Q: The target is the bleomycin resistance protein from Gordonia.

Target sequence: MTPSNVADARRAAQALRNSLALNGFPEPTDPQALEILSHTAGYPDWTSYSAALTAARPLFAVPVLRIFDVAAARRFYCEYLGCEVLFEHRFADDLPLYLRVCRGEIELDLSEHHGDGTPGSVVWIDATGLDALHGELRSRDHLTSIRPGIDRSAPGGPTMELIDPFHNVLRICESR

Starting minibinder sequence: MSPLEMSRRLAAKIEDPEAKREAERIVRALERIEDPEELEEAARYFLLLHKKFLRRDELREIFR

Structure prediction before any mutation:
């Protein structure tokens, strides 16, 4: 609900502008929407709200997953799953790659480094809109040899497991 | 102790042969870094990636 970072706050401000326009109100400018949002959050202006969001990030986990082939990892996480690369690091051109990818609230680190991450790790992901995600991935079936389905009888709710080329598992569950 | 010497000592103490070889290759890359601030940052990242291969007492010996 409440934005937890600057990007989420900017998306909320845009949604406010869209909603007001759709409901027949004058559409505020982008700066006006950001100021309104800041006031609802208890801050005097966008400058102070955005600084607070930037400075006080709550605890969250970023799993580190072991990978063995950068091209295969990019095909699975970026092309198939639709993640974006936030950063990459390599000590030299011929040394292992470490990268962070994200989609929505999910951030994952992918590491070629020996001993970093455990091959075959399982990450539990709570989701909404699991059917929509499944449909999206079906449109990209040509990028992978797996065809994940939704187990609607799984304990806790409908569950889809995505298995990457390195046997890491993204267990995506829409709890009821 | 310099960031580079600390990294060399850490790599030398790794017992896992594959991890040790990879760590030593990385140390050689650190040796080519001319900018002291860049070297210090790279050495901190090296430590983050490799400290798991050593026991607590081994790490204390390096940072003593």
């Amino acid at each position: 609900m409440t934005p937890s970072n600057v990007a989420d706050a900017r998306r909320a401000a845009q949604a406010l502008r869209n909603s007001l326009a759709l409901n027949g109100f004058p559409e505020p400018t982008d700066p006006q929407a950001l100021e309104i949002l800041s006031h609802t959050a208890g801050y005097p202006d966008w400058t102070s709200y955005s600084a607070a969001l930037t400075a006080a990030r709550p605890l969250f986990a970023v799993p580190v997953l072991r990978i063995f082939d950068v091209a295969a990892a990019r095909r699975f996480y970026c092309e198939y799953l639709g993640c974006e690369v936030l950063f990459e690091h390599r000590f030299a051109d011929d040394l292992p790659l470490y990268l962070r990818v994200c989609r929505g609230e999910i951030e994952l680190d992918l590491s070629e480094h020996h001993g970093d991450g455990t091959p075959g790790s399982v990450v539990w992901i709570d989701a909404t809109g699991l059917d929509a995600l499944h449909g999206e991935l079906r449109s990209r079936d040509h990028l992978t040899s797996i065809r994940p389905g939704i187990d609607r009888s799984a304990p806790g709710g409908p569950t889809m497991e995505l298995i990457d080329p390195f046997h890491n598992v993204l267990r995506i569950c829409e709890s009821r | 102790m310099s960031p580079l010497e600390m990294s060399r000592r850490l790599a030398a103490k790794i017992e896992d042969p594959e991890a040790k070889r990879e760590a030593e290759r990385i140390v050689r890359a650190l040796e080519r870094i001319e900018d002291p601030e860049e070297l210090e940052e790279a050495a901190r990242y090296f430590l983050l990636l490799h400290k798991k291969f050593l026991r607590r007492d081994e790490l204390r010996e390096i940072f003593r």

A: Every structure and effect on binding here is a computed prediction, best read as a reasonable guess, and none has been measured.

Q: Would R25K, in the binder's second helix, count as an affinity-maturing substitution?

A: No, predicted affinity stays flat. R25 forms a salt bridge with target D94, hydrogen-bonds to its backbone and rests against target L95. Lysine keeps only the L95 contact, which suggests the polar links add little. The starting design stays.

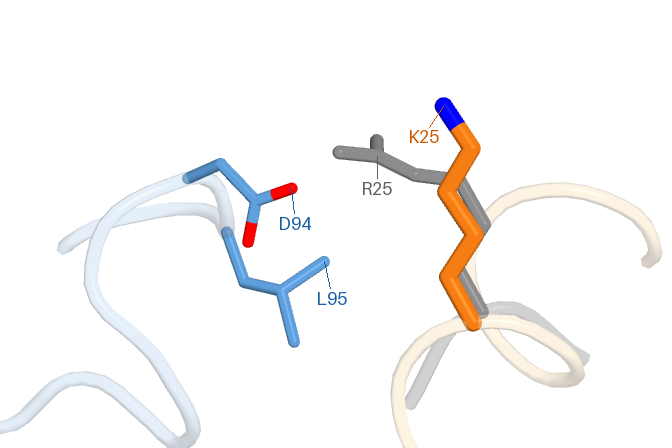
R25K beside target D94 and L95, with the old side chain gray, the new one orange and target residues blue. In every panel, a dashed line is a polar contact in that particular model; some don't hold up in repeat predictions, and the text doesn't count them.

Q: What would you anticipate from D16Y, in the loop before that helix?

A: Essentially no change in predicted binding, so it is not kept. D16 only grazes target H114, and tyrosine finds no steady partner. Binder F53 also loses touch with H114, at no apparent cost.

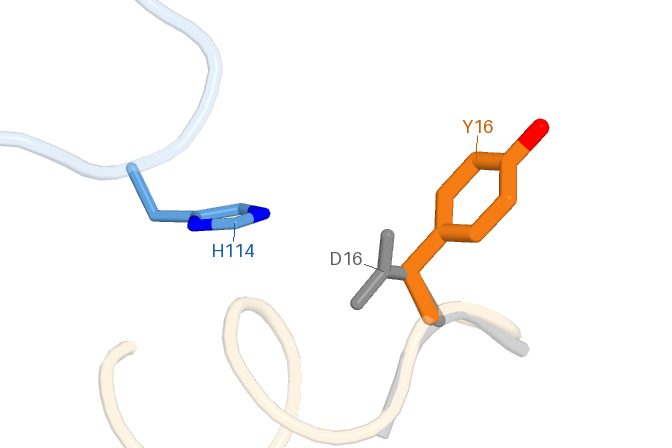
D16Y with target H114.

Q: Does F46I, in the third helix, improve affinity?

A: No, predicted affinity drops sharply, and the variant is discarded. F46 lies against target F91, and with isoleucine the binder cannot be placed reliably. A smaller, branched side chain probably cannot reproduce the packing between aromatic rings.

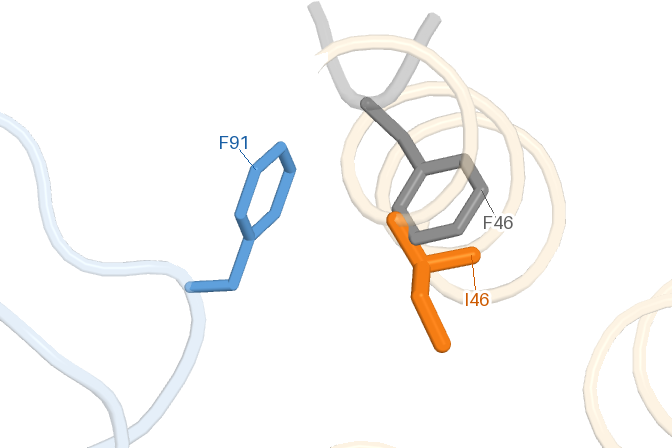
F46I with target F91.

Q: Would A19D, in the second helix, mature affinity?

A: No, it is predicted to erode affinity and is dropped. A19 sits against target H114, while the aspartate variant has no dependable bound structure. A charge may be unwelcome in this close contact, especially near the binder's acidic E18 and E22.

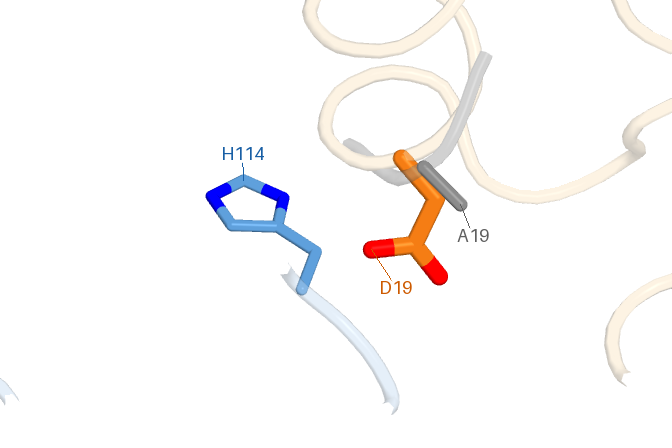
A19D with target H114.

Q: What would you expect from A19V, I26N, K52R and F53Y together?

A: A predicted decline, so none is kept. Originally, A19 touches target H114, I26 meets F91 and L95, K52 pairs with D116, and F53 covers H114 and G115. The variant's placement is uncertain. Polar asparagine facing a hydrophobic patch is a plausible culprit, but the substitutions cannot be separated.

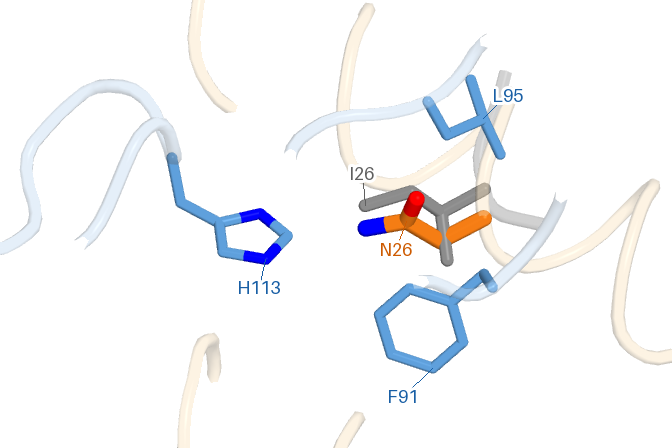
I26N with target F91, L95 and H113.

Q: Does K52W, in the third helix, improve affinity?

A: No, modelled affinity drops, and no convincing complex emerges. Tryptophan cannot replace the salt bridge from K52 to target D116, and its bulk may suit that loop poorly. Lysine stays.

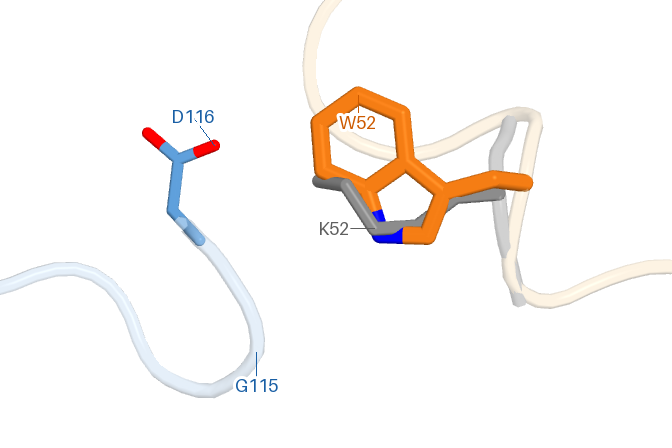
K52W laid onto the earlier design's pose, with target G115 and D116.

Q: Is Y45F, also in the third helix, an affinity-maturing change?

A: Yes, it is predicted to mature affinity, and this variant becomes the best design so far. Both rings nestle against target H89, F91 and Y98. The tyrosine hydroxyl has no hydrogen bond to the target, so removing it may avoid burying an unsatisfied polar group. Elsewhere, binder E18 and E22 gain hydrogen bonds to H114 and A29 reaches F91, while F53 slips off H114.

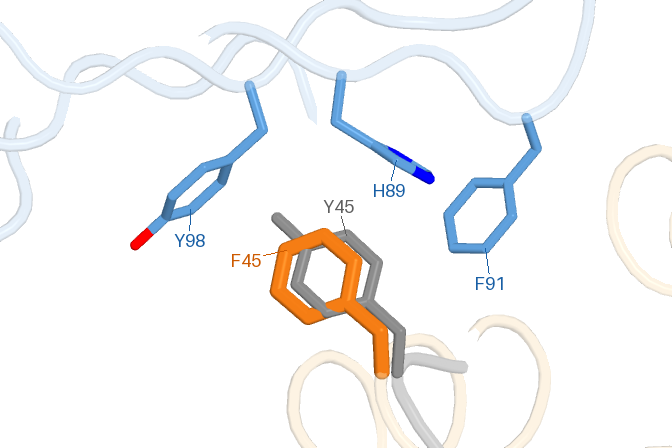
Y45F with target H89, F91 and Y98.

Q: What outcome would you anticipate for I26M, in the second helix?

A: A decline in predicted binding, so isoleucine stays. Methionine keeps the contacts with target F91 and L95 and extends to P96 and H113, while binder F53 regains H114. However, binder E22 loses its packing against H114, R25 its hydrogen bond to the D94 backbone, and A42 its contact with F91. The longer side chain may unsettle the surrounding fit.

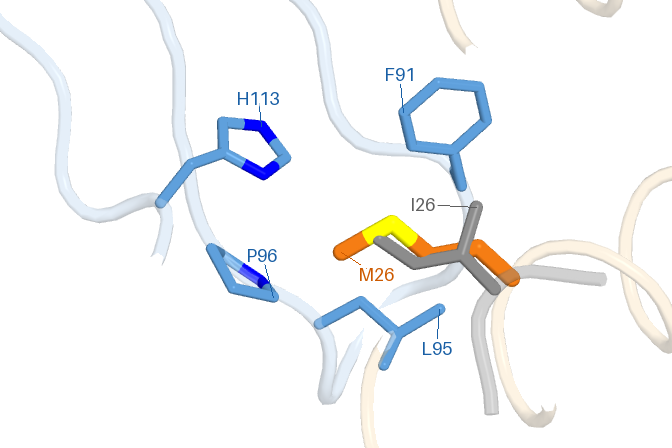
I26M with target F91, L95, P96 and H113.

Q: Do I26K, F45V, H50M and K52R together improve affinity?

A: No, predicted affinity falls steeply, no trustworthy binding mode remains, and the set is rejected. Lysine puts a charge where I26 meets target F91 and L95, and valine removes the ring facing H89, F91 and Y98. Either could be costly. H50 only brushes target H113 and arginine preserves the charge facing D116, but no individual effect is isolated.

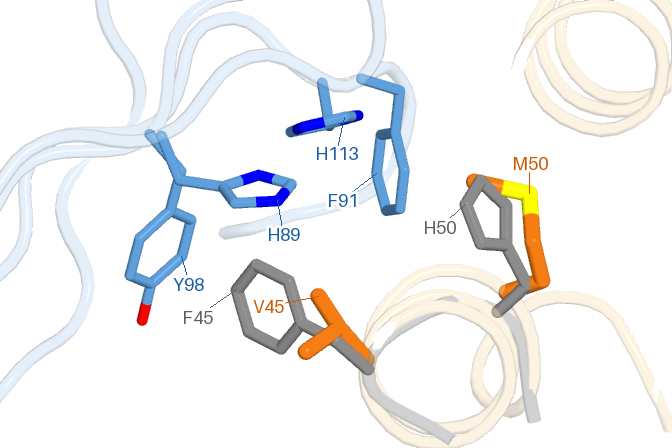
F45V and H50M laid onto the earlier design's pose, with target H89, F91, Y98 and H113.

Q: Would P3A, in the first helix, be considered affinity-maturing?

A: No, computed affinity stays flat, and the best design so far is unchanged. Neither residue makes steady contact with the target. Around target H114, binder D16 gains a hydrogen bond and A19 makes contact, while E18 and E22 lose hydrogen bonds, so these partners seem able to trade places.

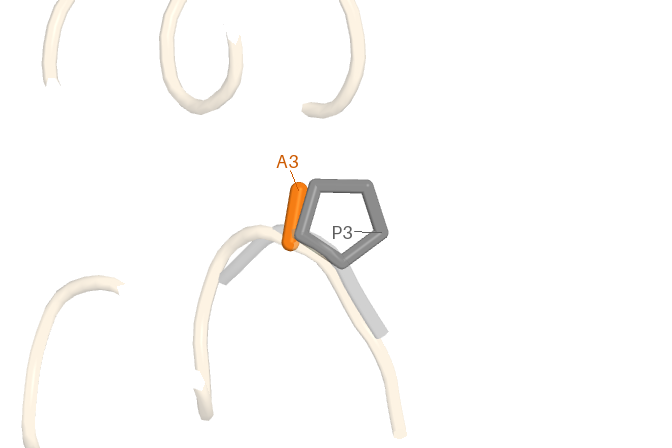
P3A, with no target residue close enough to be drawn.

Q: What would you expect from F45P?

A: A large predicted decline, with no reliable docking, so F45 stays. Proline removes the ring that meets target H89, F91 and Y98. It also lacks the backbone NH needed for helical hydrogen bonding, and probably distorts the third helix.

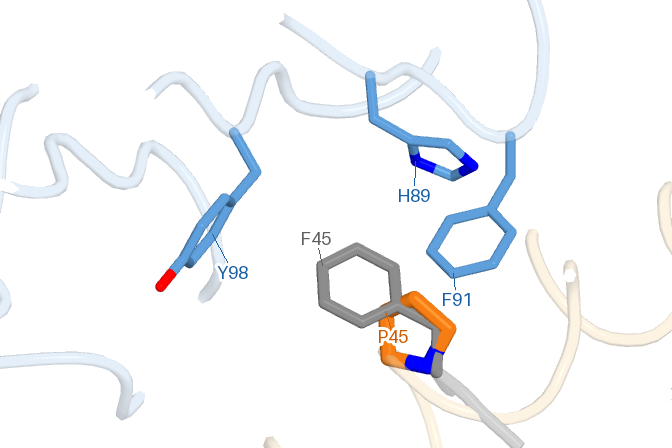
F45P laid onto the earlier design's pose, with target H89, F91 and Y98.

Q: Does A42E, in the third helix, improve affinity?

A: Yes, predicted affinity improves, making this the best design so far. Alanine touches only target F91. Glutamate keeps that contact, lies along H89 and hydrogen-bonds to it, although binder A29 loses F91. Its length seems to suit the edge of the aromatic patch, with the methylenes packing while the carboxylate reaches the histidine.

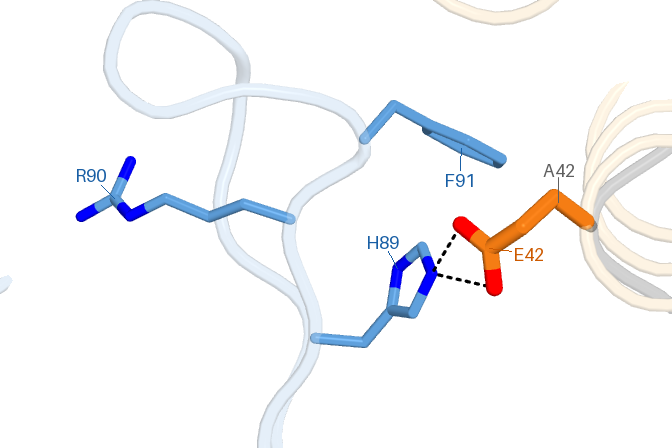
A42E with target H89, R90 and F91.

Q: Would P3A, R9I, L47A and H50Y together mature affinity?

A: Yes, they are predicted to, and all carry forward in the best design so far. Binder positions 3, 9 and 47 have no steady target contact before or after. Where H50 scarcely reaches target H113, tyrosine packs against it and forms a hydrogen bond. That is a plausible source of the gain, but only P3A has appeared alone, with little effect, so the credit stays with the set.

Elsewhere, binder D16 gains a hydrogen bond to H114 and A29 returns to F91. E22 loses its P96 contact and a hydrogen bond to H114, and I26 leaves L95.

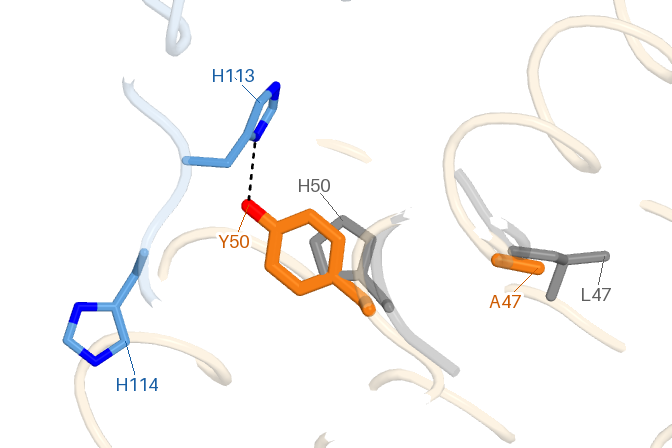
H50Y and L47A with target H113 and H114.

Q: What would you anticipate from E22V, in the second helix?

A: Essentially no predicted change, so glutamate stays. E22 rests against target H114 and hydrogen-bonds to its backbone, whereas valine touches P96 instead. The new hydrophobic contact may offset the loss, or the position may contribute little.

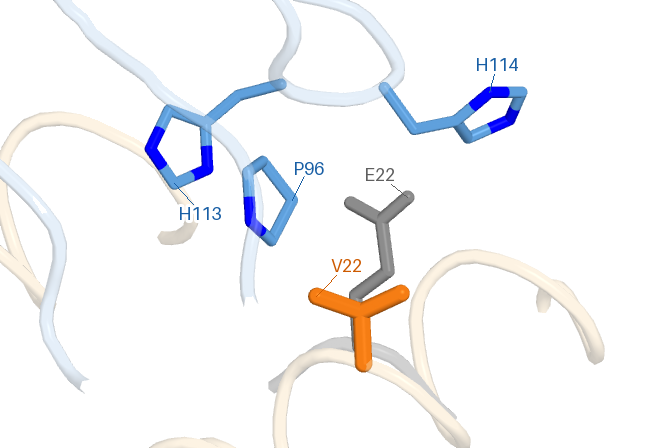
E22V with target P96, H113 and H114.

Q: Does E42V improve affinity?

A: No, predicted affinity drops greatly, and E42 is retained. Valine still touches target F91 but loses both the packing and the hydrogen bond with H89. Binder E22 regains P96, which evidently does not compensate. Like the earlier alanine, valine is presumably too short to reach H89, and its branching is also less favorable in a helix.

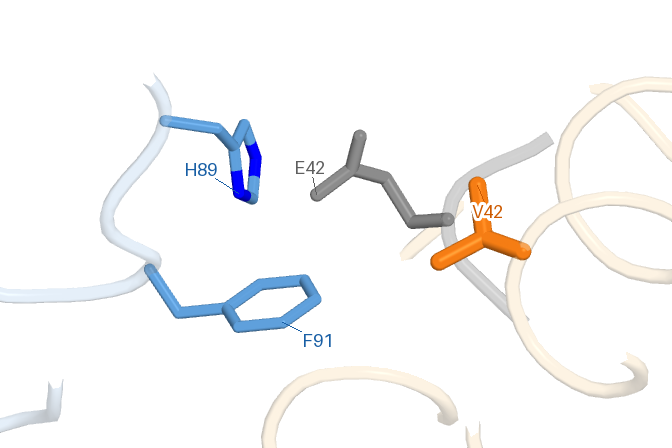
E42V with target H89 and F91.

Q: Would I26Y, F45L, Y50T and F53L together count as affinity-maturing?

A: No, they are predicted to erode affinity severely and are discarded. The set removes the rings that meet target H89, F91 and Y98 from position 45, H113 from position 50, and H114 from position 53. It also adds bulk where I26 meets F91. Lost packing and crowding could both matter, but the binder's position is too uncertain to tell.

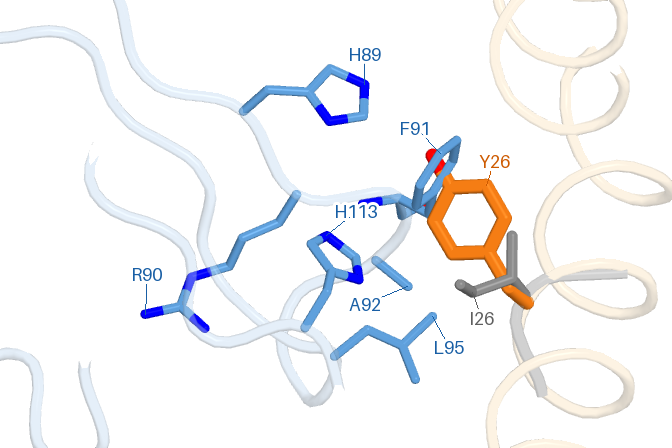
I26Y laid onto the earlier design's pose, with target H89, R90, F91, A92, L95 and H113.

Q: What would you expect from E22Y, R25L, I26V and F45P together?

A: A steep predicted decline, without a credible complex, so none is kept. The substitutions replace the glutamate bonded to target H114 and the arginine paired with D94, shorten a side chain facing F91, and put proline in the third helix. F45P alone is already very damaging in an earlier design and could account for this, leaving the others unresolved.

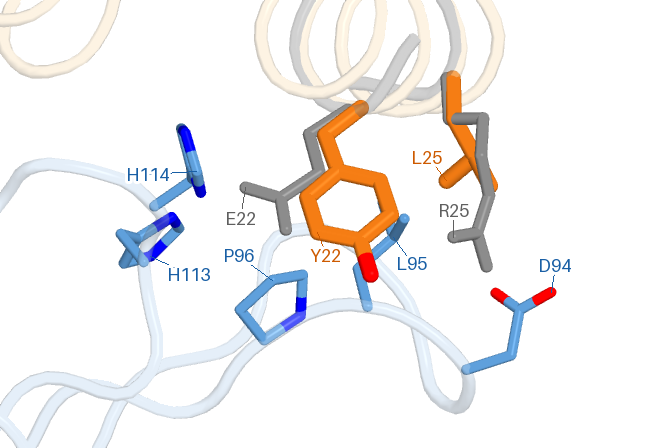
E22Y and R25L laid onto the earlier design's pose, with target D94, L95, P96, H113 and H114.

Q: Which design is best overall?

A: The one carrying P3A, R9I, A42E, Y45F, L47A and H50Y. It is predicted to bind far better than the starting design, with a confidently modelled interface.

Its sequence is: MSALEMSRILAAKIEDPEAKREAERIVRALERIEDPEELEEEARFFALLYKKFLRRDELREIFR

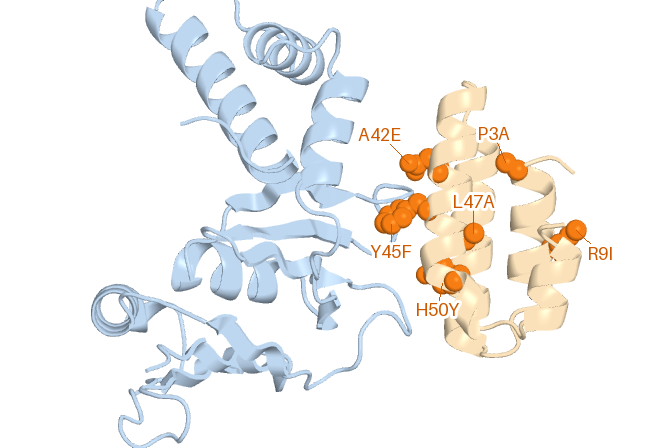
The whole final complex, with the target pale blue, the binder pale orange and side chains that differ from the start as orange spheres.

Q: What does this target want from a binder?

A: The predictions favor a close hydrophobic fit around target F91, supplied by binder I26, A29, L30, F45, F46 and L49, with F45 and L49 also reaching Y98. Phenylalanine is preferred to tyrosine at 45 and to isoleucine at 46, and isoleucine to methionine at 26. At the edge of this patch, glutamate at 42 both packs against target H89 and hydrogen-bonds to it.

Along the target loop from H113 to D116, the predictions favor a small, uncharged residue at 19 near H114 and lysine at 52 facing D116. Y50 against H113 is promising, though supported only as part of a set, and F53 lies against H114 but is never changed alone. Binder positions 3, 16, 22 and 25 each tolerate a substitution.

The predictions argue against proline within the third helix, removing the rings at 45 or 46, shortening E42, aspartate at 19 and tryptophan at 52.